Engineer: The target is a DUF1902 domain-containing protein from Comamonas: MFNGYRVGWPLWKTVARTGAPIRFRVLVHFDEESKTLWADSPDIDGLVVSGNNMDELRAAALSSANDLLDLELNTHKIHAQPDLGIDNNCVHA

The starting nanobody, numbered sequentially rather than by an antibody scheme: QVQLQESGGGLVQPGGSLRLSCAASGSVSGLKMMGWYRQPPGKQREWVATIDSLEVITYADSVKGRFAISRDNAKNTVYLQMNDLKPEDTAVYYCNAVVGRRRSWGQGTQVTVSS

Analyst: All structures and binding changes here are computed predictions, not measurements.

Engineer: Are T58N, V98L and R103F together likely to strengthen binding?

Analyst: Yes, likely. The starting nanobody has no reliable pose, but this variant does. Its CDR2 residue N58 rests against the target's helical A60 and hydrogen-bonds to S64. In CDR3, L98 meets the target's strand residues W38 and V48, and F103 meets D31 and W38. Larger hydrophobic groups plausibly suit that surface, though the replacements share the credit. This becomes the parent.

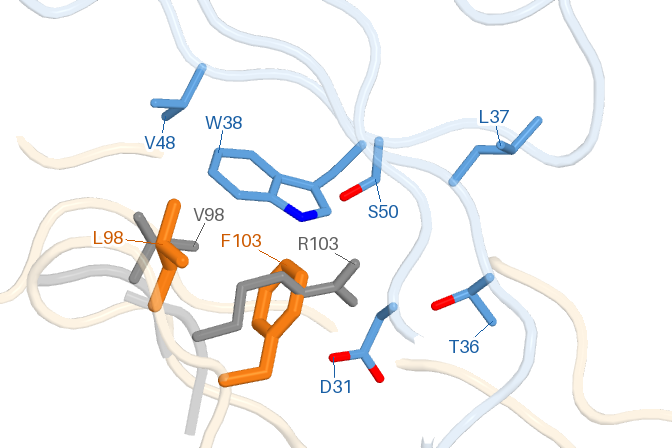
Binder replacements R103F and V98L near W38 and V48, with old side chains gray, new ones orange and target residues blue. The close-ups each come from a single predicted structure, whose polar contacts are dashed; the text follows the consensus of the predictions, so the two can differ.

Engineer: If we introduced T50S, L98F and R101P, should we expect improvement?

Analyst: No, expect no meaningful change. Binder position 50 loses a faint contact, and F98 keeps leucine's partners. Proline at CDR3 position 101 only grazes the target's W38, giving up arginine's hydrogen bond to H29 and salt bridges to D40 and D87. The contacts don't explain why that costs so little. The parent stays.

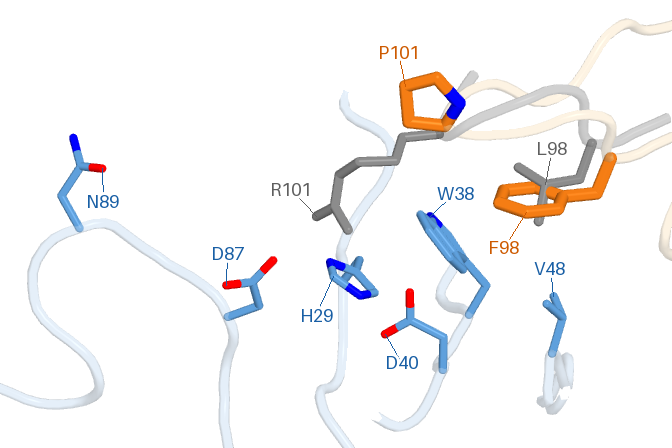
L98F and R101P beside the target's H29, W38, D40, V48 and D87.

Engineer: Label the variant with L54S, N58Y and L98I as gain, loss or neutral.

Analyst: A large predicted loss, with no dependable pose. Serine removes the CDR2 leucine that lay against the target's L68, tyrosine replaces the hydrogen-bonding N58, and isoleucine reshapes the side chain facing W38 and V48. Any of these could be responsible.

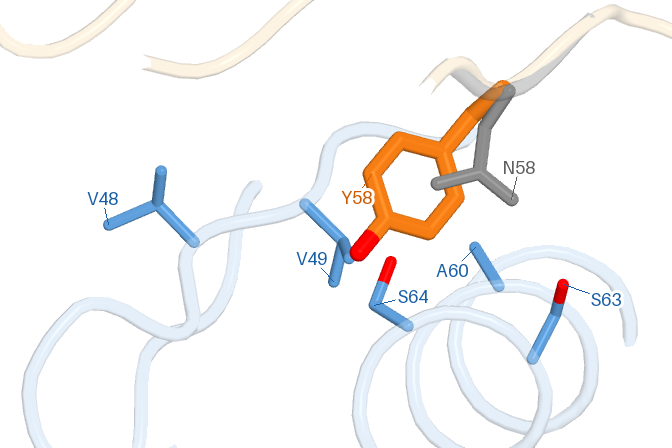
N58Y near the target's A60, S63 and S64, with the variant overlaid on the parent's pose.

Engineer: Does K32L confer improved recognition of the target?

Analyst: No, predicted recognition worsens. The CDR1 lysine only brushes the target's V48, yet with leucine the nanobody docks differently, and L32 grazes T14 instead. The positive charge may help orient the binder on this acidic target.

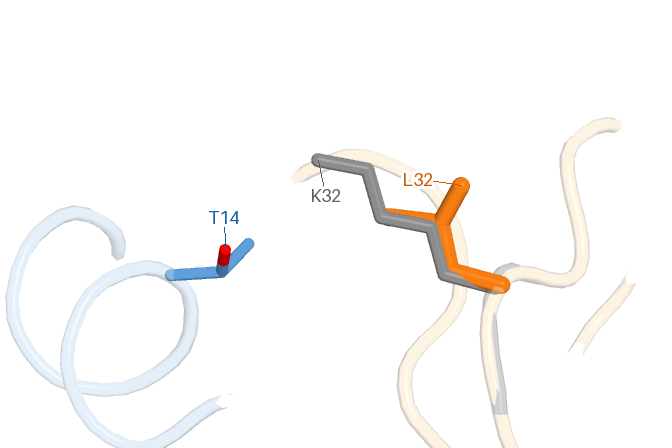
K32L near the target's T14, with the parent overlaid on the variant's pose.

Engineer: Gain, loss or no change from D52I?

Analyst: A predicted gain. The CDR2 aspartate hardly reaches the target's G46 and V48, whereas isoleucine settles against V48. Exchanging a charge for a hydrocarbon probably suits that nonpolar neighbor. I52 joins the parent.

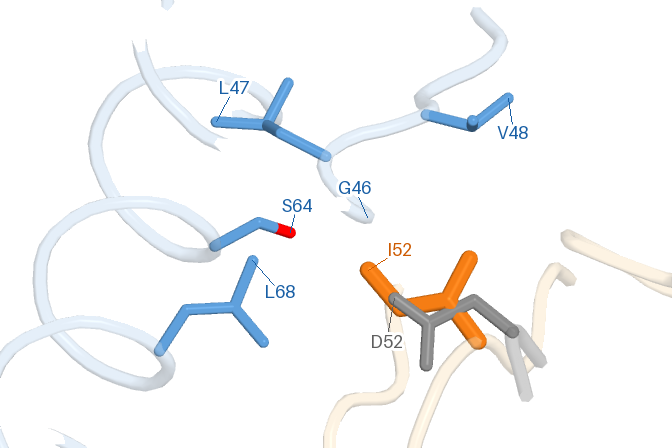
D52I beside the target's G46, L47 and V48.

Engineer: Are I52N and F103Y likely to strengthen binding?

Analyst: No, they probably weaken it. Y103 keeps the target's W38, adds D31 and hydrogen-bonds to S50, while the binder's M33 gains V49. But asparagine gives up isoleucine's contact with V48 and merely skims G46. That lost hydrophobic packing may outweigh the additions, although the pair can't be separated here.

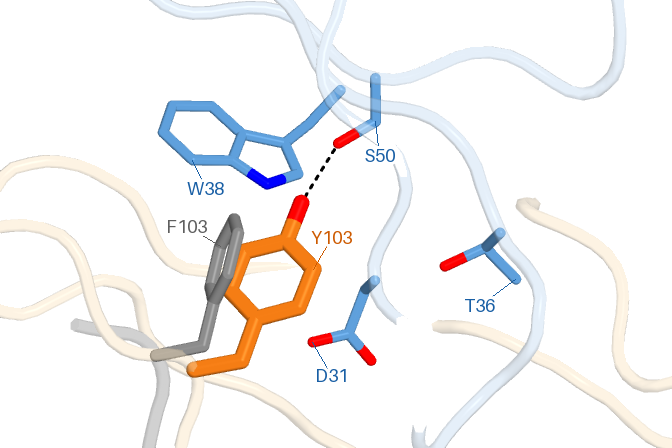
F103Y among the target's D31, T36, W38 and S50.

Engineer: With L54I and F103I, should we expect the binder to improve?

Analyst: No, expect a steep decline. I54 lies against the target's L68, where leucine had grazed L71. I103 keeps W38 and adds T36, which the binder's W105 also gains. These contacts don't account for the drop, though a flat ring may fit W38 better than a branched chain.

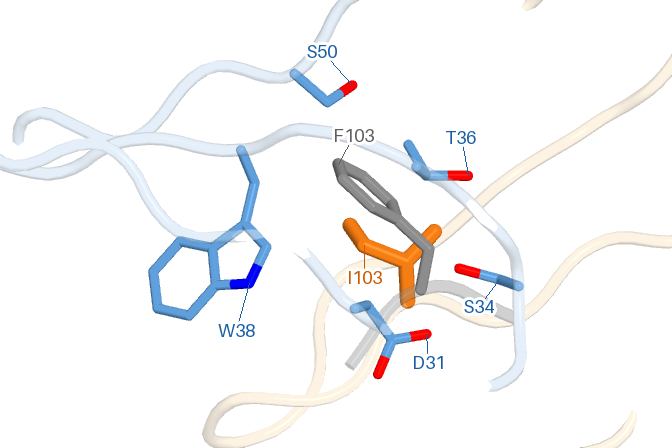
F103I near the target's T36 and W38, with the parent overlaid on the variant's pose.

Engineer: How would you label S53N with R101E: gain, loss or neutral?

Analyst: Loss, predicted to be severe, and no convincing pose remains. The binder's S53 only skimmed the target's L68, but R101 formed salt bridges with D40 and D87. Glutamate would face those acids with a like charge. Repulsion could explain why this fares worse than the proline variant, though S53N may contribute.

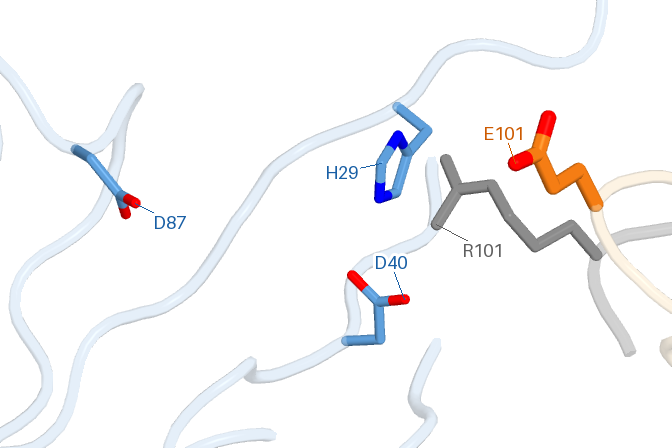
R101E beside the target's H29, D40 and D87.

Engineer: Do I52F, R101W and F103Y improve recognition?

Analyst: No, predicted recognition worsens sharply, leaving the pose uncertain. Phenylalanine adds bulk where I52 met the target's V48, tryptophan removes the charge paired with D40 and D87, and tyrosine adds a hydroxyl beside W38. Crowding is possible, but no single replacement can be blamed.

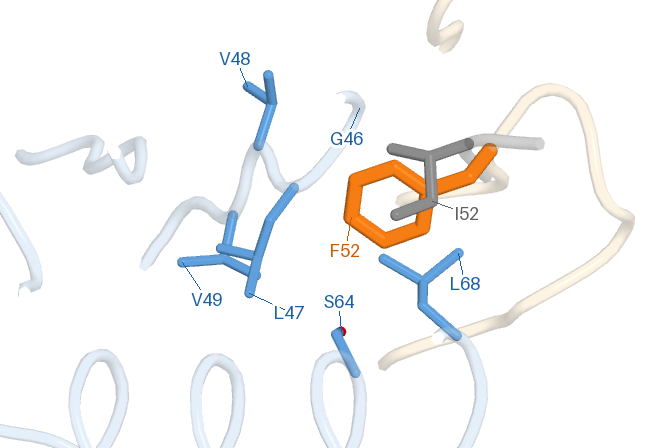
I52F near the target's G46, L47, V48 and V49.

Engineer: Gain, loss or no change from I52R, V56A and N58V?

Analyst: A large predicted loss, without a credible pose. Arginine puts a charge by the target's V48. Alanine shrinks the CDR2 valine that covered S64, D67 and L68 on the helix, and V58 cannot make asparagine's hydrogen bond to S64. Together they probably undo CDR2's fit.

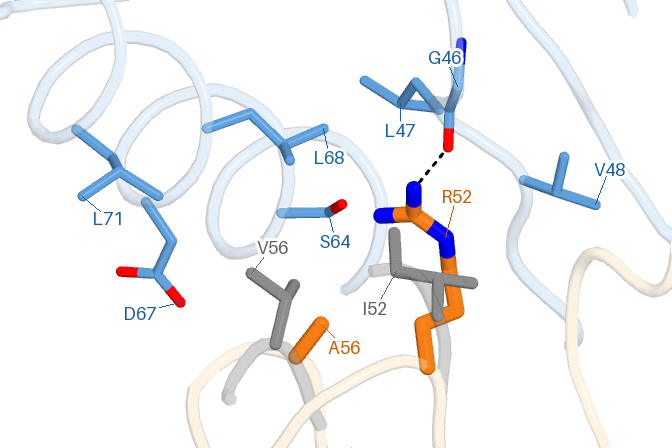
I52R and V56A near the target's V48, S64, D67 and L68.

Engineer: Is N58H likely to strengthen binding?

Analyst: No, it probably weakens it. Histidine still touches the target's A60 but loses the hydrogen bond to S64, and the binder's R101 loses its salt bridge to D40. Asparagine's small amide seems better placed for that serine than a ring is.

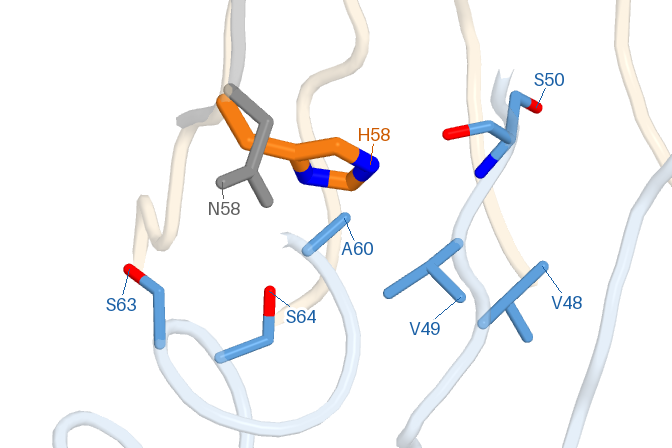
N58H beside the target's A60, S63 and S64.

Engineer: If we introduced V56T and L98V, should we expect improvement?

Analyst: No, expect a large decline and a different docking arrangement. T56 leaves the target's helix to hydrogen-bond with D31 and touch W38. The shorter V98 loses W38 and scarcely reaches V48. Both replacements reduce hydrophobic surface, which may have held the earlier orientation.

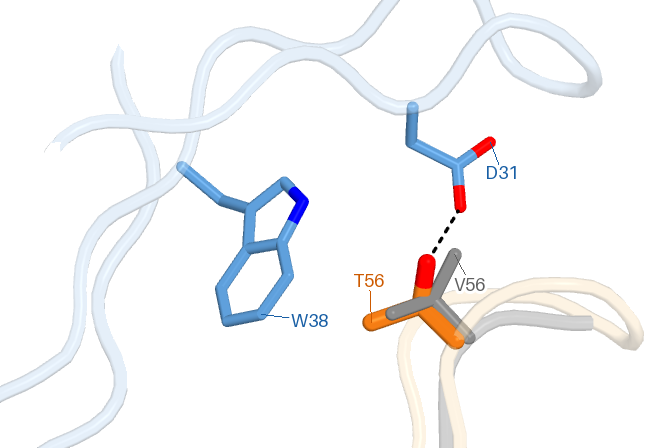
V56T near the target's D31 and W38, with the parent overlaid on the variant's pose.

Engineer: Label the variant with K32R and I52M as gain, loss or neutral.

Analyst: Gain, as predicted by the model. R32 keeps lysine's contact with the target's V48 and forms a salt bridge to D40, which the binder's R101 relinquishes. The longer M52 reaches L47 and S64 as well as V48. Either could be helping, and both enter the parent.

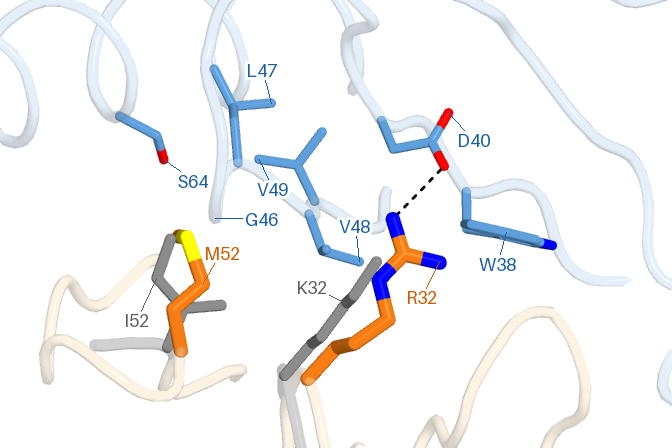
I52M and K32R near the target's D40, L47, V48 and S64.

Engineer: Do R32N, T50W and M52L confer improved recognition?

Analyst: No, predicted recognition falls steeply and no trustworthy pose emerges. Asparagine cannot keep the salt bridge to the target's D40. Tryptophan adds considerable bulk where threonine just brushed the target's S50, and leucine changes the shape facing L47, V48 and S64. Lost charge or crowding could each explain it.

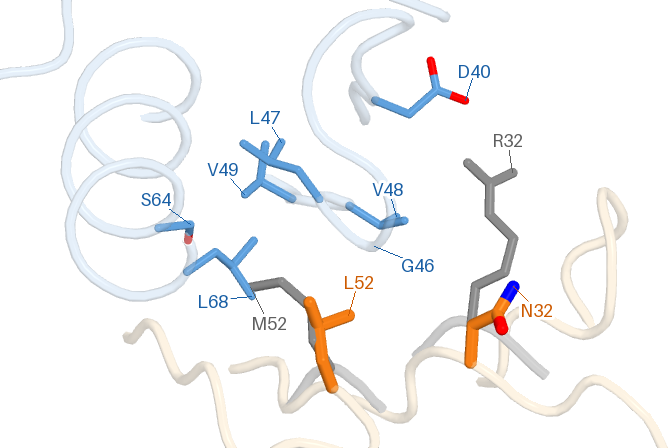
M52L and R32N near the target's D40 and V48, with the variant overlaid on the parent's pose.

Engineer: Gain, loss or no change from L54H, V56F and N58F?

Analyst: A heavy predicted loss. H54 stays against the target's L68, F56 trades S64 for L71 while keeping D67 and L68, and F58 touches S63 and S64 without asparagine's hydrogen bond or A60 contact. The binder's R45 gains S34, but its M52 loses V48 and S64. The rings may wedge CDR2 away from the target's strand.

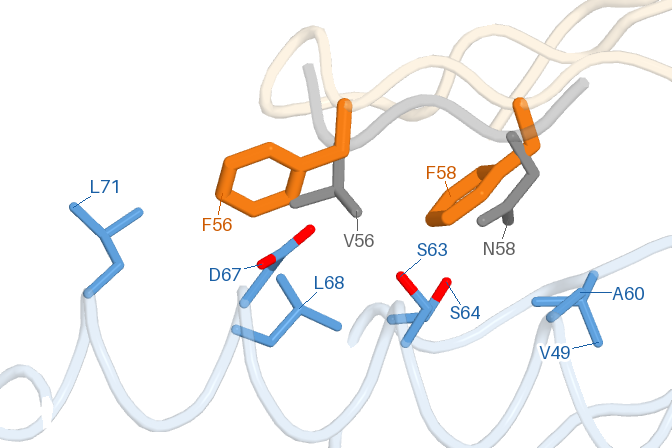
V56F and N58F beside the target's A60, S63, S64, D67, L68 and L71.

Engineer: Is M52I likely to strengthen binding?

Analyst: Yes, likely, and it becomes the parent. Isoleucine keeps the target's V48 but gives up L47 and S64. Elsewhere, the binder's M33 gains V49, L54 moves from L68 to L71, and L98 loses V48. The contacts offer no clear explanation, though a compact, less flexible side chain may seat better. This variant differs from the earlier I52 parent only by K32R, so arginine earns credit of its own.

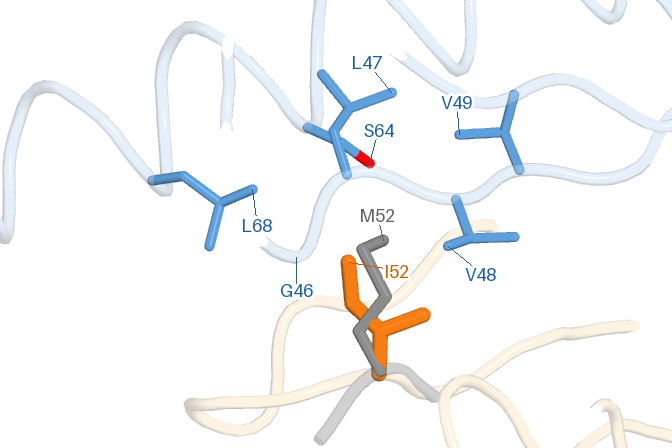
M52I near the target's L47, V48, V49 and S64.

Engineer: With L54H and F103L, should we expect the binder to improve?

Analyst: No, expect a marked decline as the nanobody reorients. H54 leaves the target's L71 and makes a backbone hydrogen bond with E33. L103 abandons D31 and W38 for L68. This fits the idea that a ring at 103 anchors CDR3, although L54H could also drive the shift.

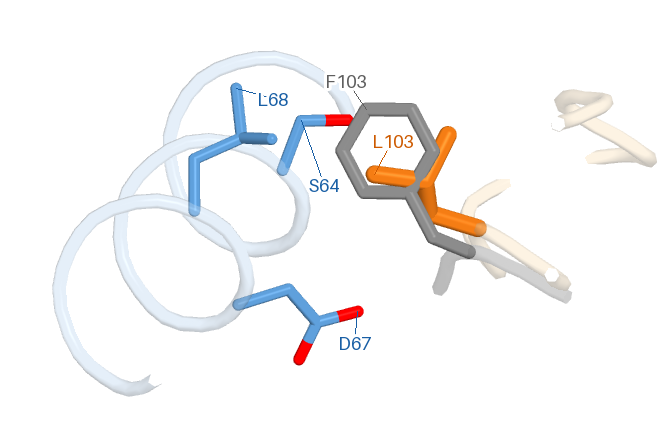
F103L near the target's S64, D67 and L68, with the parent overlaid on the variant's pose.

Engineer: Is I52N a gain, a loss or neutral?

Analyst: A predicted loss. Asparagine hydrogen-bonds to the backbone of the target's G46 but no longer covers V48. The binder's R32 also loses V48, L54 loses L71 and V56 loses D67. As with aspartate, a polar group here seems a poor substitute for hydrophobic packing.

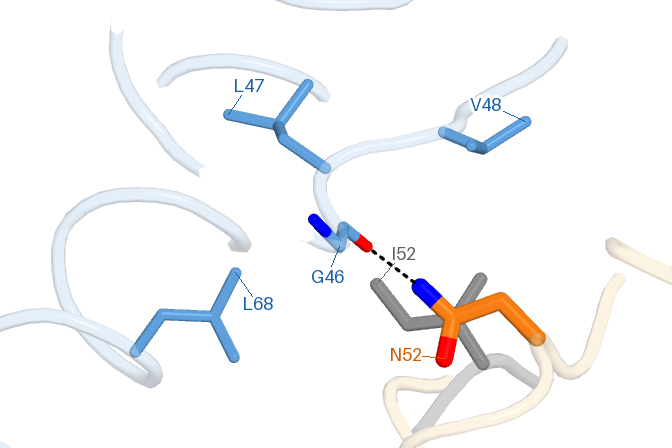
I52N beside the target's G46, L47 and V48.

Engineer: Which design is best overall?

Analyst: The one carrying K32R, D52I, T58N, V98L and R103F. It has a confident modelled interface and is predicted to bind far better than the start: QVQLQESGGGLVQPGGSLRLSCAASGSVSGLRMMGWYRQPPGKQREWVATIISLEVINYADSVKGRFAISRDNAKNTVYLQMNDLKPEDTAVYYCNALVGRRFSWGQGTQVTVSS

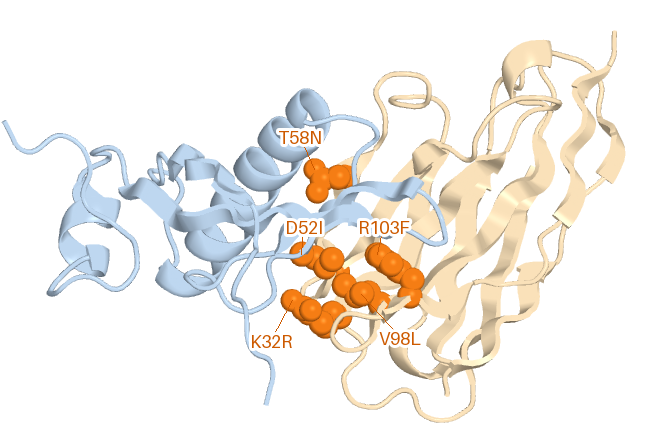
The final complex, with the target pale blue, the binder pale orange and side chains that differ from the start as orange spheres.

Engineer: What does this target want from a binder?

Analyst: The predictions favor hydrophobic cover for its strands. The binder's I52, M33 and R32 surround the target's V48, while L98 and F103 lie against W38. Framework residues extend that surface: Y37 hydrogen-bonds to the target's S50, W47 rests on S50, G51 and E56, and W105 meets S34 and T36.

Along the target's helix, they favor modest side chains, with the binder's L54 against L71, V56 across S64, D67 and L68, and N58 hydrogen-bonded to S64. Positive charges complement the target's acids, R32 pairing with D40 and R101 with D87, although one variant without R101 holds level.

Single replacements give the clearest preferences: arginine at binder position 32 rather than lysine or leucine, isoleucine at 52 rather than methionine or a polar residue, and asparagine at 58 rather than histidine. Combined replacements argue more tentatively against bulky rings in CDR2, an acid at 101, a shorter side chain at 98 and removing the ring at 103.